Client: My target is the small ribosomal subunit protein eS24 from a Thermoprotei archaeon. The site mixes greasy side chains with charged ones, so how does a nanobody cover the first kind while accommodating the second?

The target sequence is: MSSPKWTFEITKERENKLIGRKELLVLIKHVGMGTPARYEVRERIAKAFNIPIDLVYVRSLRTEYGKGESIAEVHIYNDPKRALAFEPEHIRIRNLPPEERKKVLEAKRRG

The starting nanobody is: EVQLVESGGGLVQAGGSLRLSCVASGITISRSITAWYRQPPGNERDWVATIYRSLTFYADSVKGRFTVSRDNAKNTLYLQMNSLEPEDTATYYCWDNKKEIWGQGTLVTVSS

The predicted pose of the binder on its target:
Amino acid sequence: MSSPKWTFEITKERENKLIGRKELLVLIKHVGMGTPARYEVRERIAKAFNIPIDLVYVRSLRTEYGKGESIAEVHIYNDPKRALAFEPEHIRIRNLPPEERKKVLEAKRRG
Amino acid sequence: EVQLVESGGGLVQAGGSLRLSCVASGITISRSITAWYRQPPGNERDWVATIYRSLTFYADSVKGRFTVSRDNAKNTLYLQMNSLEPEDTATYYCWDNKKEIWGQGTLVTVSS
Repeated sequence: MSSPKWTFEITKERENKLIGRKELLVLIKHVGMGTPARYEVRERIAKAFNIPIDLVYVRSLRTEYGKGESIAEVHIYNDPKRALAFEPEHIRIRNLPPEERKKVLEAKRRG
Repeated sequence: EVQLVESGGGLVQAGGSLRLSCVASGITISRSITAWYRQPPGNERDWVATIYRSLTFYADSVKGRFTVSRDNAKNTLYLQMNSLEPEDTATYYCWDNKKEIWGQGTLVTVSS
């Protein structure tokens, strides 16, 4: 019998008023399953705060060895224009669902 | 057993103010993500505001007019609504992410 659910807990938070974003450390518990994708973490955080997903970016996601836990650094912007201005393009692309990411990368290659 | 109970709704003239309360029991709201939603007549439930610790988030339609807050000693979530407009007419619900539960709602009617 498997348990496919993973859970998360916000362990630290601060507001960067100069940039206009909140910066979170998120502990992800995924015992018995693989590390969730950045996109999945992004969706769960956006849903939990019930905010538009284009405000939320998983900056980094690192797995804690042997524990079924990961730590995510998450940025939540005050508005989408701040996100476009301050979140690097490669991070924004990595936060897309696989099919959207594929489309963006193909479009960039063709110009 | 976990309950959220909203109160403070009523009839108010456009430009007026109301303060809604949501009293929680069976959970500690100071440690959870909690939110206000509203459901206008004949429409879907819309997000209004979220609070978690010191972080607050607002829908664009209510920014500058509504303020979410809480009183941890009373385990109560508040929504201060100022400069009310007829389009703010809705049933207002509080919601808790940790238990994924809703209150029963409180009706706000804003007349012109």

Consultant: All structures and outcomes here are computed rather than measured. Numbering runs sequentially along each chain, with no antibody scheme.

The site spans target strands and the end of a helix. Binder I33, in CDR1, lies against target A48 and F49, while framework Y37 and W47 meet target N50. CDR2 covers target I10, E13, K22, F49, I51 and I76. Each variant mutates the template, meaning the best design so far.

Client: After I33→L and T50→V, does binding go down?

Consultant: Yes, predicted binding falls, and the variant has no reliable pose. In the template, binder T50 in CDR2 hydrogen-bonds to the backbone of target F49. Valine lacks the hydroxyl for that, and leucine reshapes the neighbouring contact, so either could be responsible.

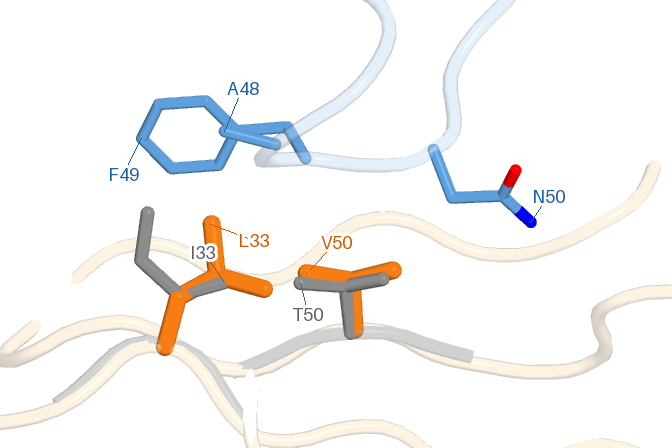
I33→L and T50→V are overlaid on the template's pose near target A48, F49 and N50, with old side chains gray, new ones orange and target residues blue. Each close-up shows one of several predicted models, with close polar atoms joined by dashes; the description keeps to bonds found in a majority of the models.

Client: Do Y52→S, L55→Y and N97→D hurt or help?

Consultant: They hurt in the prediction, leaving the placement uncertain. Binder Y52 rests on target I10 and F49, and binder L55 on target E13 and K22, while N97 in CDR3 only grazes target A48. Losing the ring at 52 plausibly uncovers greasy surface, but that mutation is not isolated.

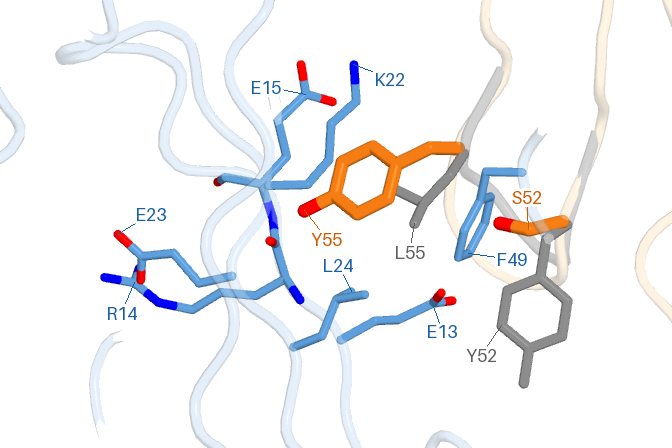
L55→Y and Y52→S are overlaid on the template's pose near target E13, K22, L24 and F49.

Client: How would you characterise R53→T, L55→Y and T56→Q?

Consultant: Predicted binding is impaired, with no dependable pose. Binder R53 lies against target E13, and T56 just brushes target K22. Threonine removes a positive charge beside an acid, which may matter, though the other mutations could contribute.

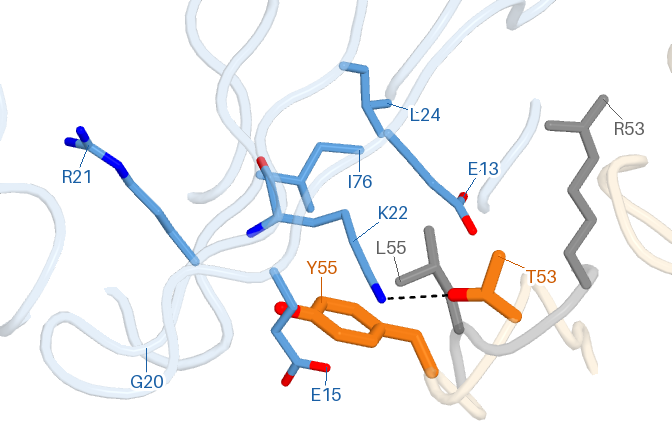
L55→Y and R53→T appear with target E13, E15, K22 and L24.

Client: In which direction do S54→P, F57→L and N97→D push binding?

Consultant: Downward, as modelled, and the docking becomes uncertain. Binder F57 spans target K22, F49, I51 and I76, a patch leucine may cover less fully. Binder S54 hardly meets target E13, but proline could distort CDR2.

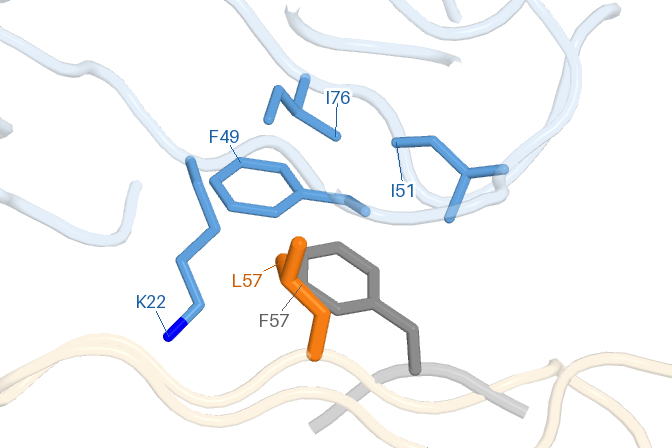
F57→L appears with target K22, F49, I51 and I76.

Client: What do T56→K, F57→H and N97→S do?

Consultant: They impair predicted binding, and no convincing pose emerges. Histidine puts a smaller, polar ring where binder F57 meets a largely greasy patch, and lysine adds positive charge near target K22. Both are plausible costs.

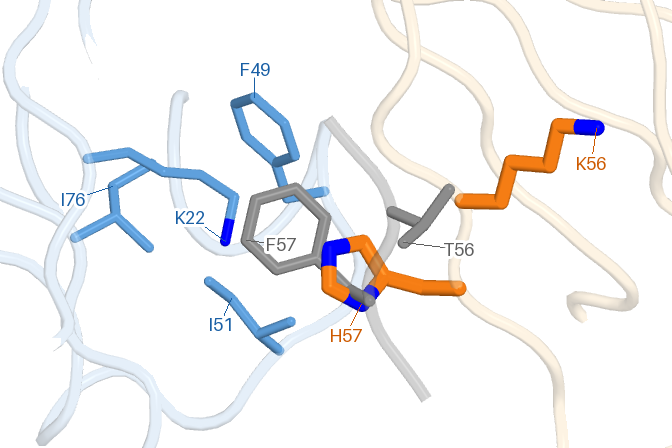
F57→H and T56→K appear with target K22, F49, I51 and I76.

Client: With Y52→R and F57→I, does binding drop?

Consultant: Yes, it is predicted to drop, without a trustworthy pose. Both binder rings flanking target F49 disappear, one for a charged chain and one for a branched hydrocarbon. Their separate effects are unknown.

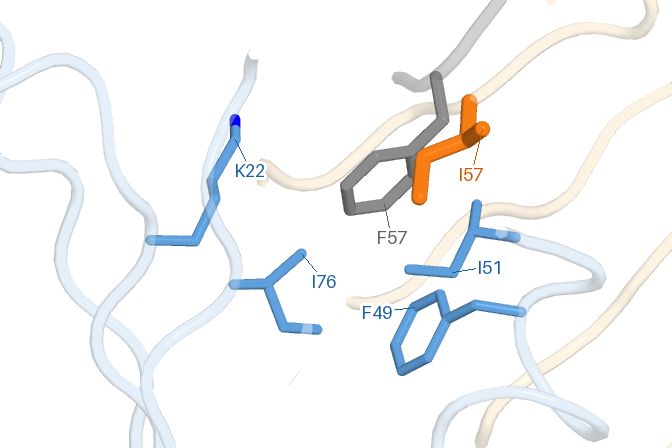
F57→I appears with target K22, F49, I51 and I76.

Client: Do Y52→F, N97→Y and K99→T hurt or help?

Consultant: They help predicted binding, and this becomes the template. Binder F52 keeps tyrosine's contacts with target I10 and F49. Binder Y97 packs against target F8 and A48, where asparagine only grazed A48. Position 99 in CDR3 has no stable contact before or after. No single mutation can claim the gain.

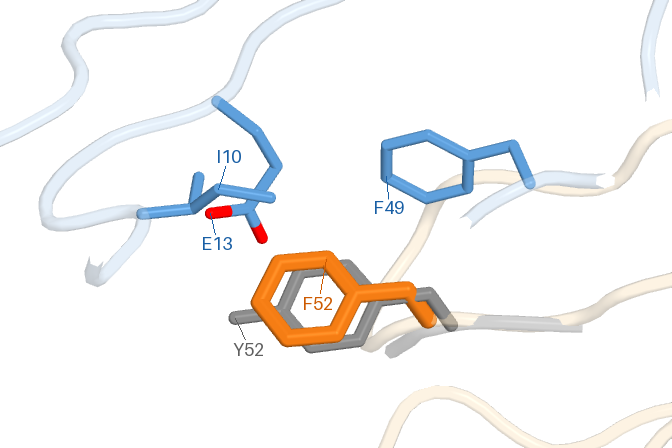
Y52→F appears with target I10, E13 and F49.

Client: What is the outcome of L55→Q, T56→E and Y97→D?

Consultant: Predicted binding is severely impaired, with no credible placement. In this template, binder L55 touches target E13, K22 and L24. Glutamine makes that contact polar, while acids arrive beside target K22 and in place of the ring on target F8. The causes cannot be separated.

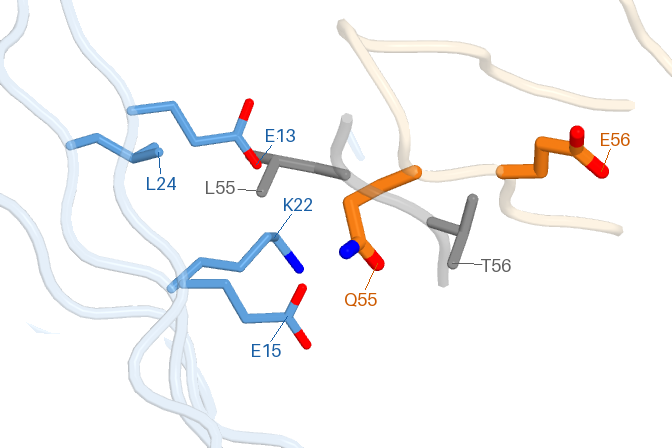
L55→Q and T56→E appear with target E13, E15, K22 and L24.

Client: Which way does Y97→N alone push binding?

Consultant: Upward in the prediction, so it carries forward. Binder N97 touches target A48 but gives up tyrosine's contact with target F8. The contacts don't explain the gain, but it suggests the earlier improvement comes from Y52→F, K99→T or both.

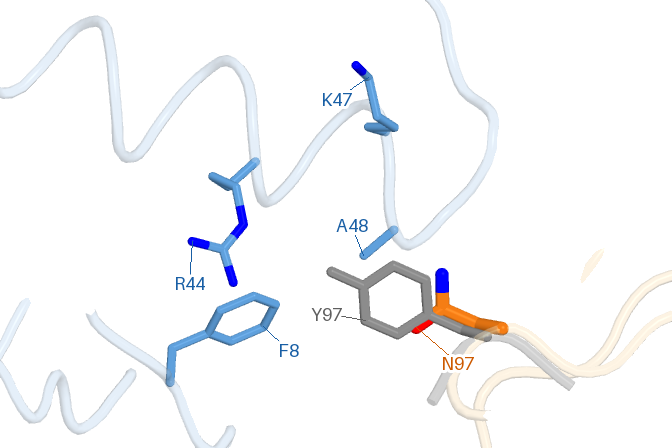
Y97→N appears with target F8, R44, K47 and A48.

Client: Explain what A35→S, L55→P and F57→W do.

Consultant: They sharply impair predicted binding, and the pose is unresolved. Binder A35 in CDR1 scarcely reaches target N50. Proline may bend CDR2 where L55 meets target E13 and K22, and tryptophan may be too bulky for F57's place against target F49 and I51.

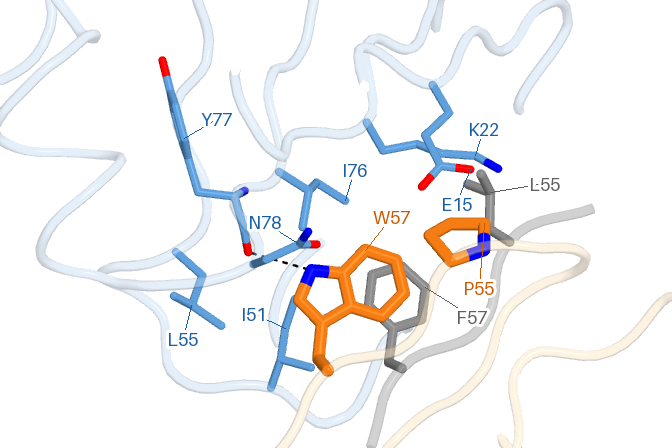
F57→W and L55→P appear with target E15, K22, I51 and I76.

Client: After L55→F and N97→E, does binding go down?

Consultant: No, predicted binding goes up, giving a new template. Binder F55 adds target L24 to leucine's contacts with E13 and K22. Binder E97 keeps target A48, reaches F8 and forms a salt bridge with R44. Broader packing and charge pairing may both contribute.

Elsewhere, binder I33 gains target F8, and binder F52 gains target E13. Binder T50 and R53 lose hydrogen bonds to the target backbone, and binder F57 leaves target I76.

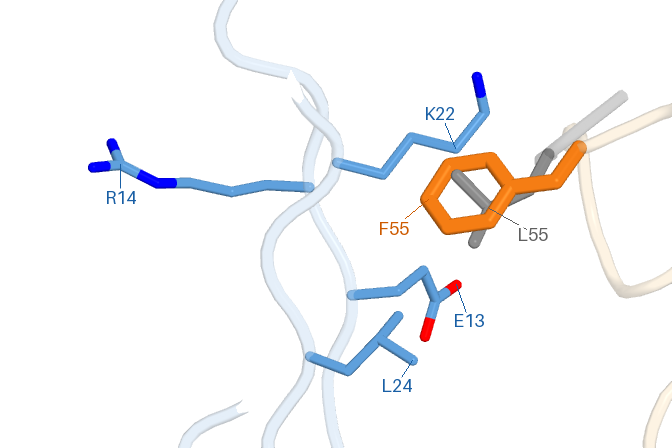
L55→F appears with target E13, R14, K22 and L24.

Client: Do I33→L, F52→Y and F57→W hurt or help?

Consultant: They hurt badly in the prediction, and no pose is dependable. All three binder positions touch target F49, so changing their shapes together may spoil the fit around its ring.

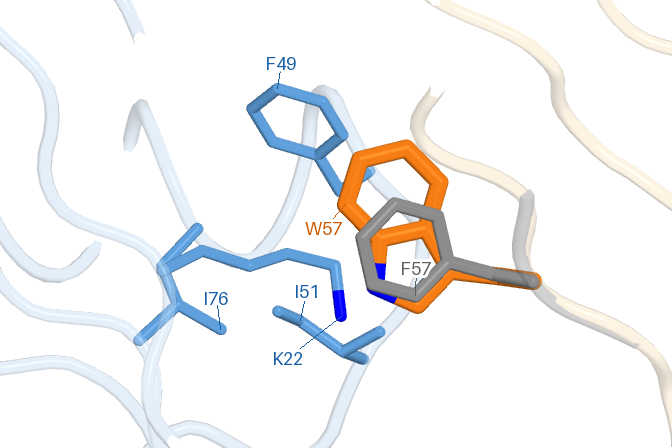
F57→W is overlaid on the template's pose near target K22, F49, I51 and I76.

Client: How would you characterise T50→Y with F57→W?

Consultant: Predicted binding is greatly impaired, with the placement again uncertain. Binder T50 now only skims target A48, F49 and N50, but that need not mean there is room for tyrosine. Every variant with W57 fares much worse, which suggests crowding, although that mutation never appears alone.

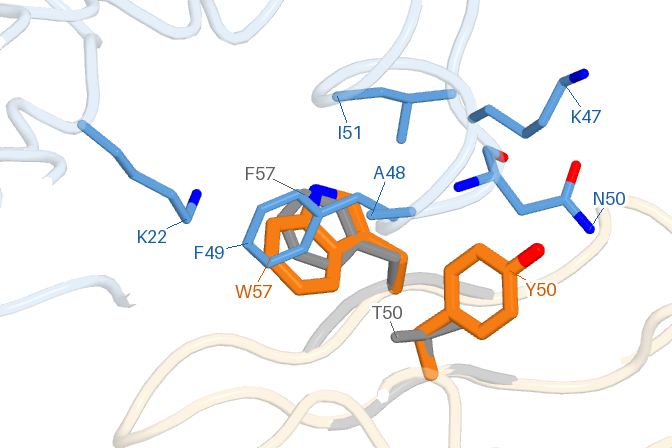
F57→W and T50→Y are overlaid on the template's pose near target K22, A48, F49, N50 and I51.

Client: In which direction does F52→Y alone push binding?

Consultant: Predicted binding stays about level, and the template keeps F52. Either ring contacts target I10, E13 and F49, so the hydroxyl seems to matter little. Binder T50 regains its hydrogen bond to the backbone of target F49 without evident benefit.

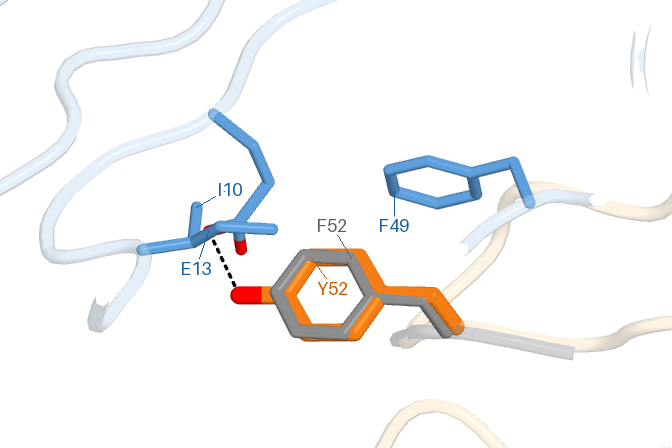
F52→Y appears with target I10, E13 and F49.

Client: What does S30→D do?

Consultant: It enhances predicted binding and joins the template. Neither side chain at this CDR1 position holds a steady target contact. However, neighbouring binder R31 gains hydrogen bonds to the backbone of target I10 and T11, plus a salt bridge with E13. Aspartate may act indirectly, by positioning the loop or the arginine.

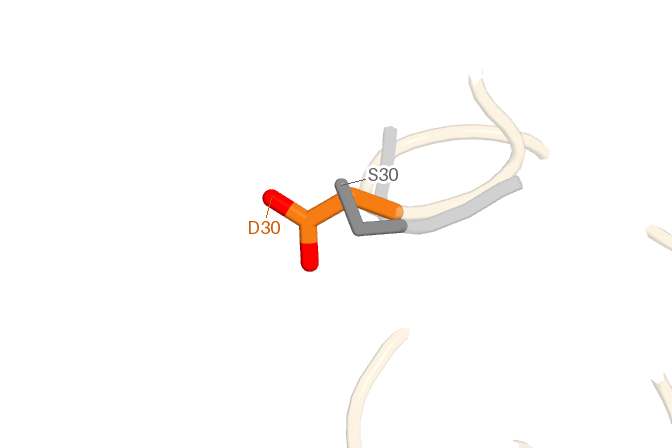
S30→D appears with no target residue close enough to draw.

Client: Does binding fall after F55→L?

Consultant: Yes, predicted binding falls. Binder F55 covers target E13, R14, K22 and L24, whereas leucine keeps only E13 and K22. Binder R31 also loses its bonds to target I10, T11 and E13, pairing with target E9 instead. The ring appears to supply coverage and perhaps steadies the wider interface.

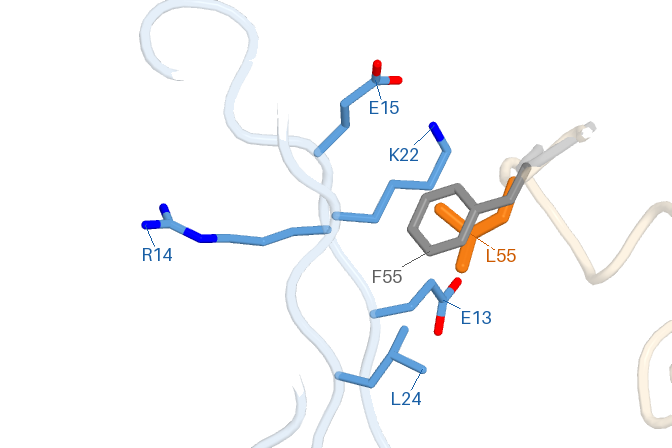
F55→L appears with target E13, R14, K22 and L24.

Client: Do R31→K and E100→Q hurt or help?

Consultant: They hurt predicted binding. Binder K31 keeps the charge but none of arginine's bonds to target I10, T11 and E13, probably because it lacks the broad guanidinium group that donates hydrogen bonds in several directions. Position 100 in CDR3 has no lasting contact either way, though an indirect effect remains possible.

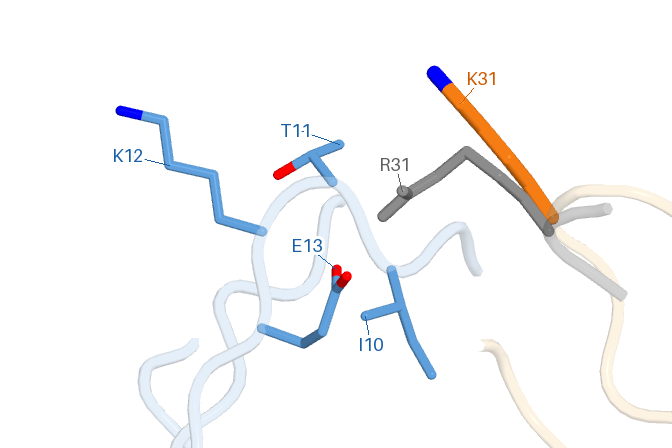
R31→K appears with target I10, T11, K12 and E13.

Client: What is the outcome of I33→Y and R53→N?

Consultant: Predicted binding is heavily impaired, with no reliable pose. Binder I33 nestles among target F8, I10, A48 and F49, where tyrosine may not fit. Asparagine also removes the charge behind binder R53's salt bridge with target E13. Either could be costly.

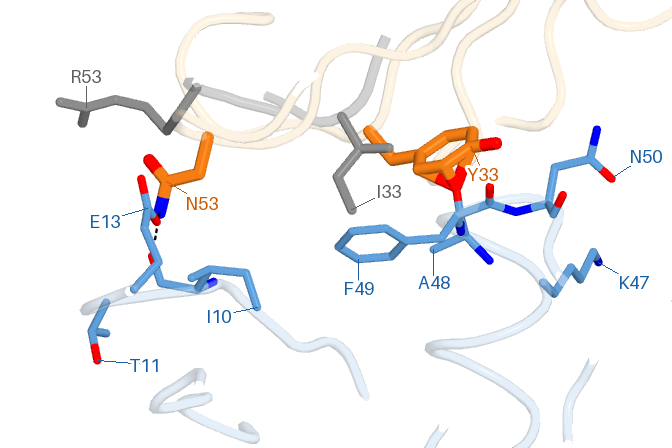
I33→Y and R53→N appear with target I10, E13, A48 and F49.

Client: Which design is best overall?

Consultant: The one carrying S30→D, Y52→F, L55→F, N97→E and K99→T. Its predicted binding is far better than the start's, and its interface is modelled with confidence.

Its sequence is: EVQLVESGGGLVQAGGSLRLSCVASGITIDRSITAWYRQPPGNERDWVATIFRSFTFYADSVKGRFTVSRDNAKNTLYLQMNSLEPEDTATYYCWDEKTEIWGQGTLVTVSS

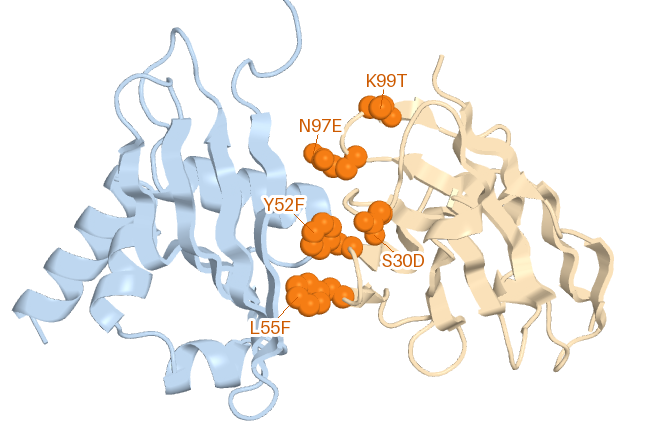
The whole final complex shows the target in pale blue, the binder in pale orange and side chains that differ from the start as orange spheres.

Client: So what does this target want from a binder?

Consultant: The predictions favor a fitted hydrophobic cover around target F49: binder I33, phenylalanine or tyrosine at 52, and F57, with small T50 alongside. Binder F55 extends that cover along the strand side chains to target L24, while framework Y37 and W47 hold target N50.

At the polar edge, they favor binder R31 and R53 pairing with target E13, with R31 also bonding to the strand backbone and D30 apparently supporting it. Binder E97 lies against target F8 and A48, though its salt bridge with R44 is absent from the final model.

They disfavor leucine in place of F55 and, in an earlier template, tyrosine in place of N97. With less certainty, because these mutations come in groups, they argue against replacing binder I33, F57 or either arginine, adding bulk at 50, removing the ring at 52 or putting proline into CDR2.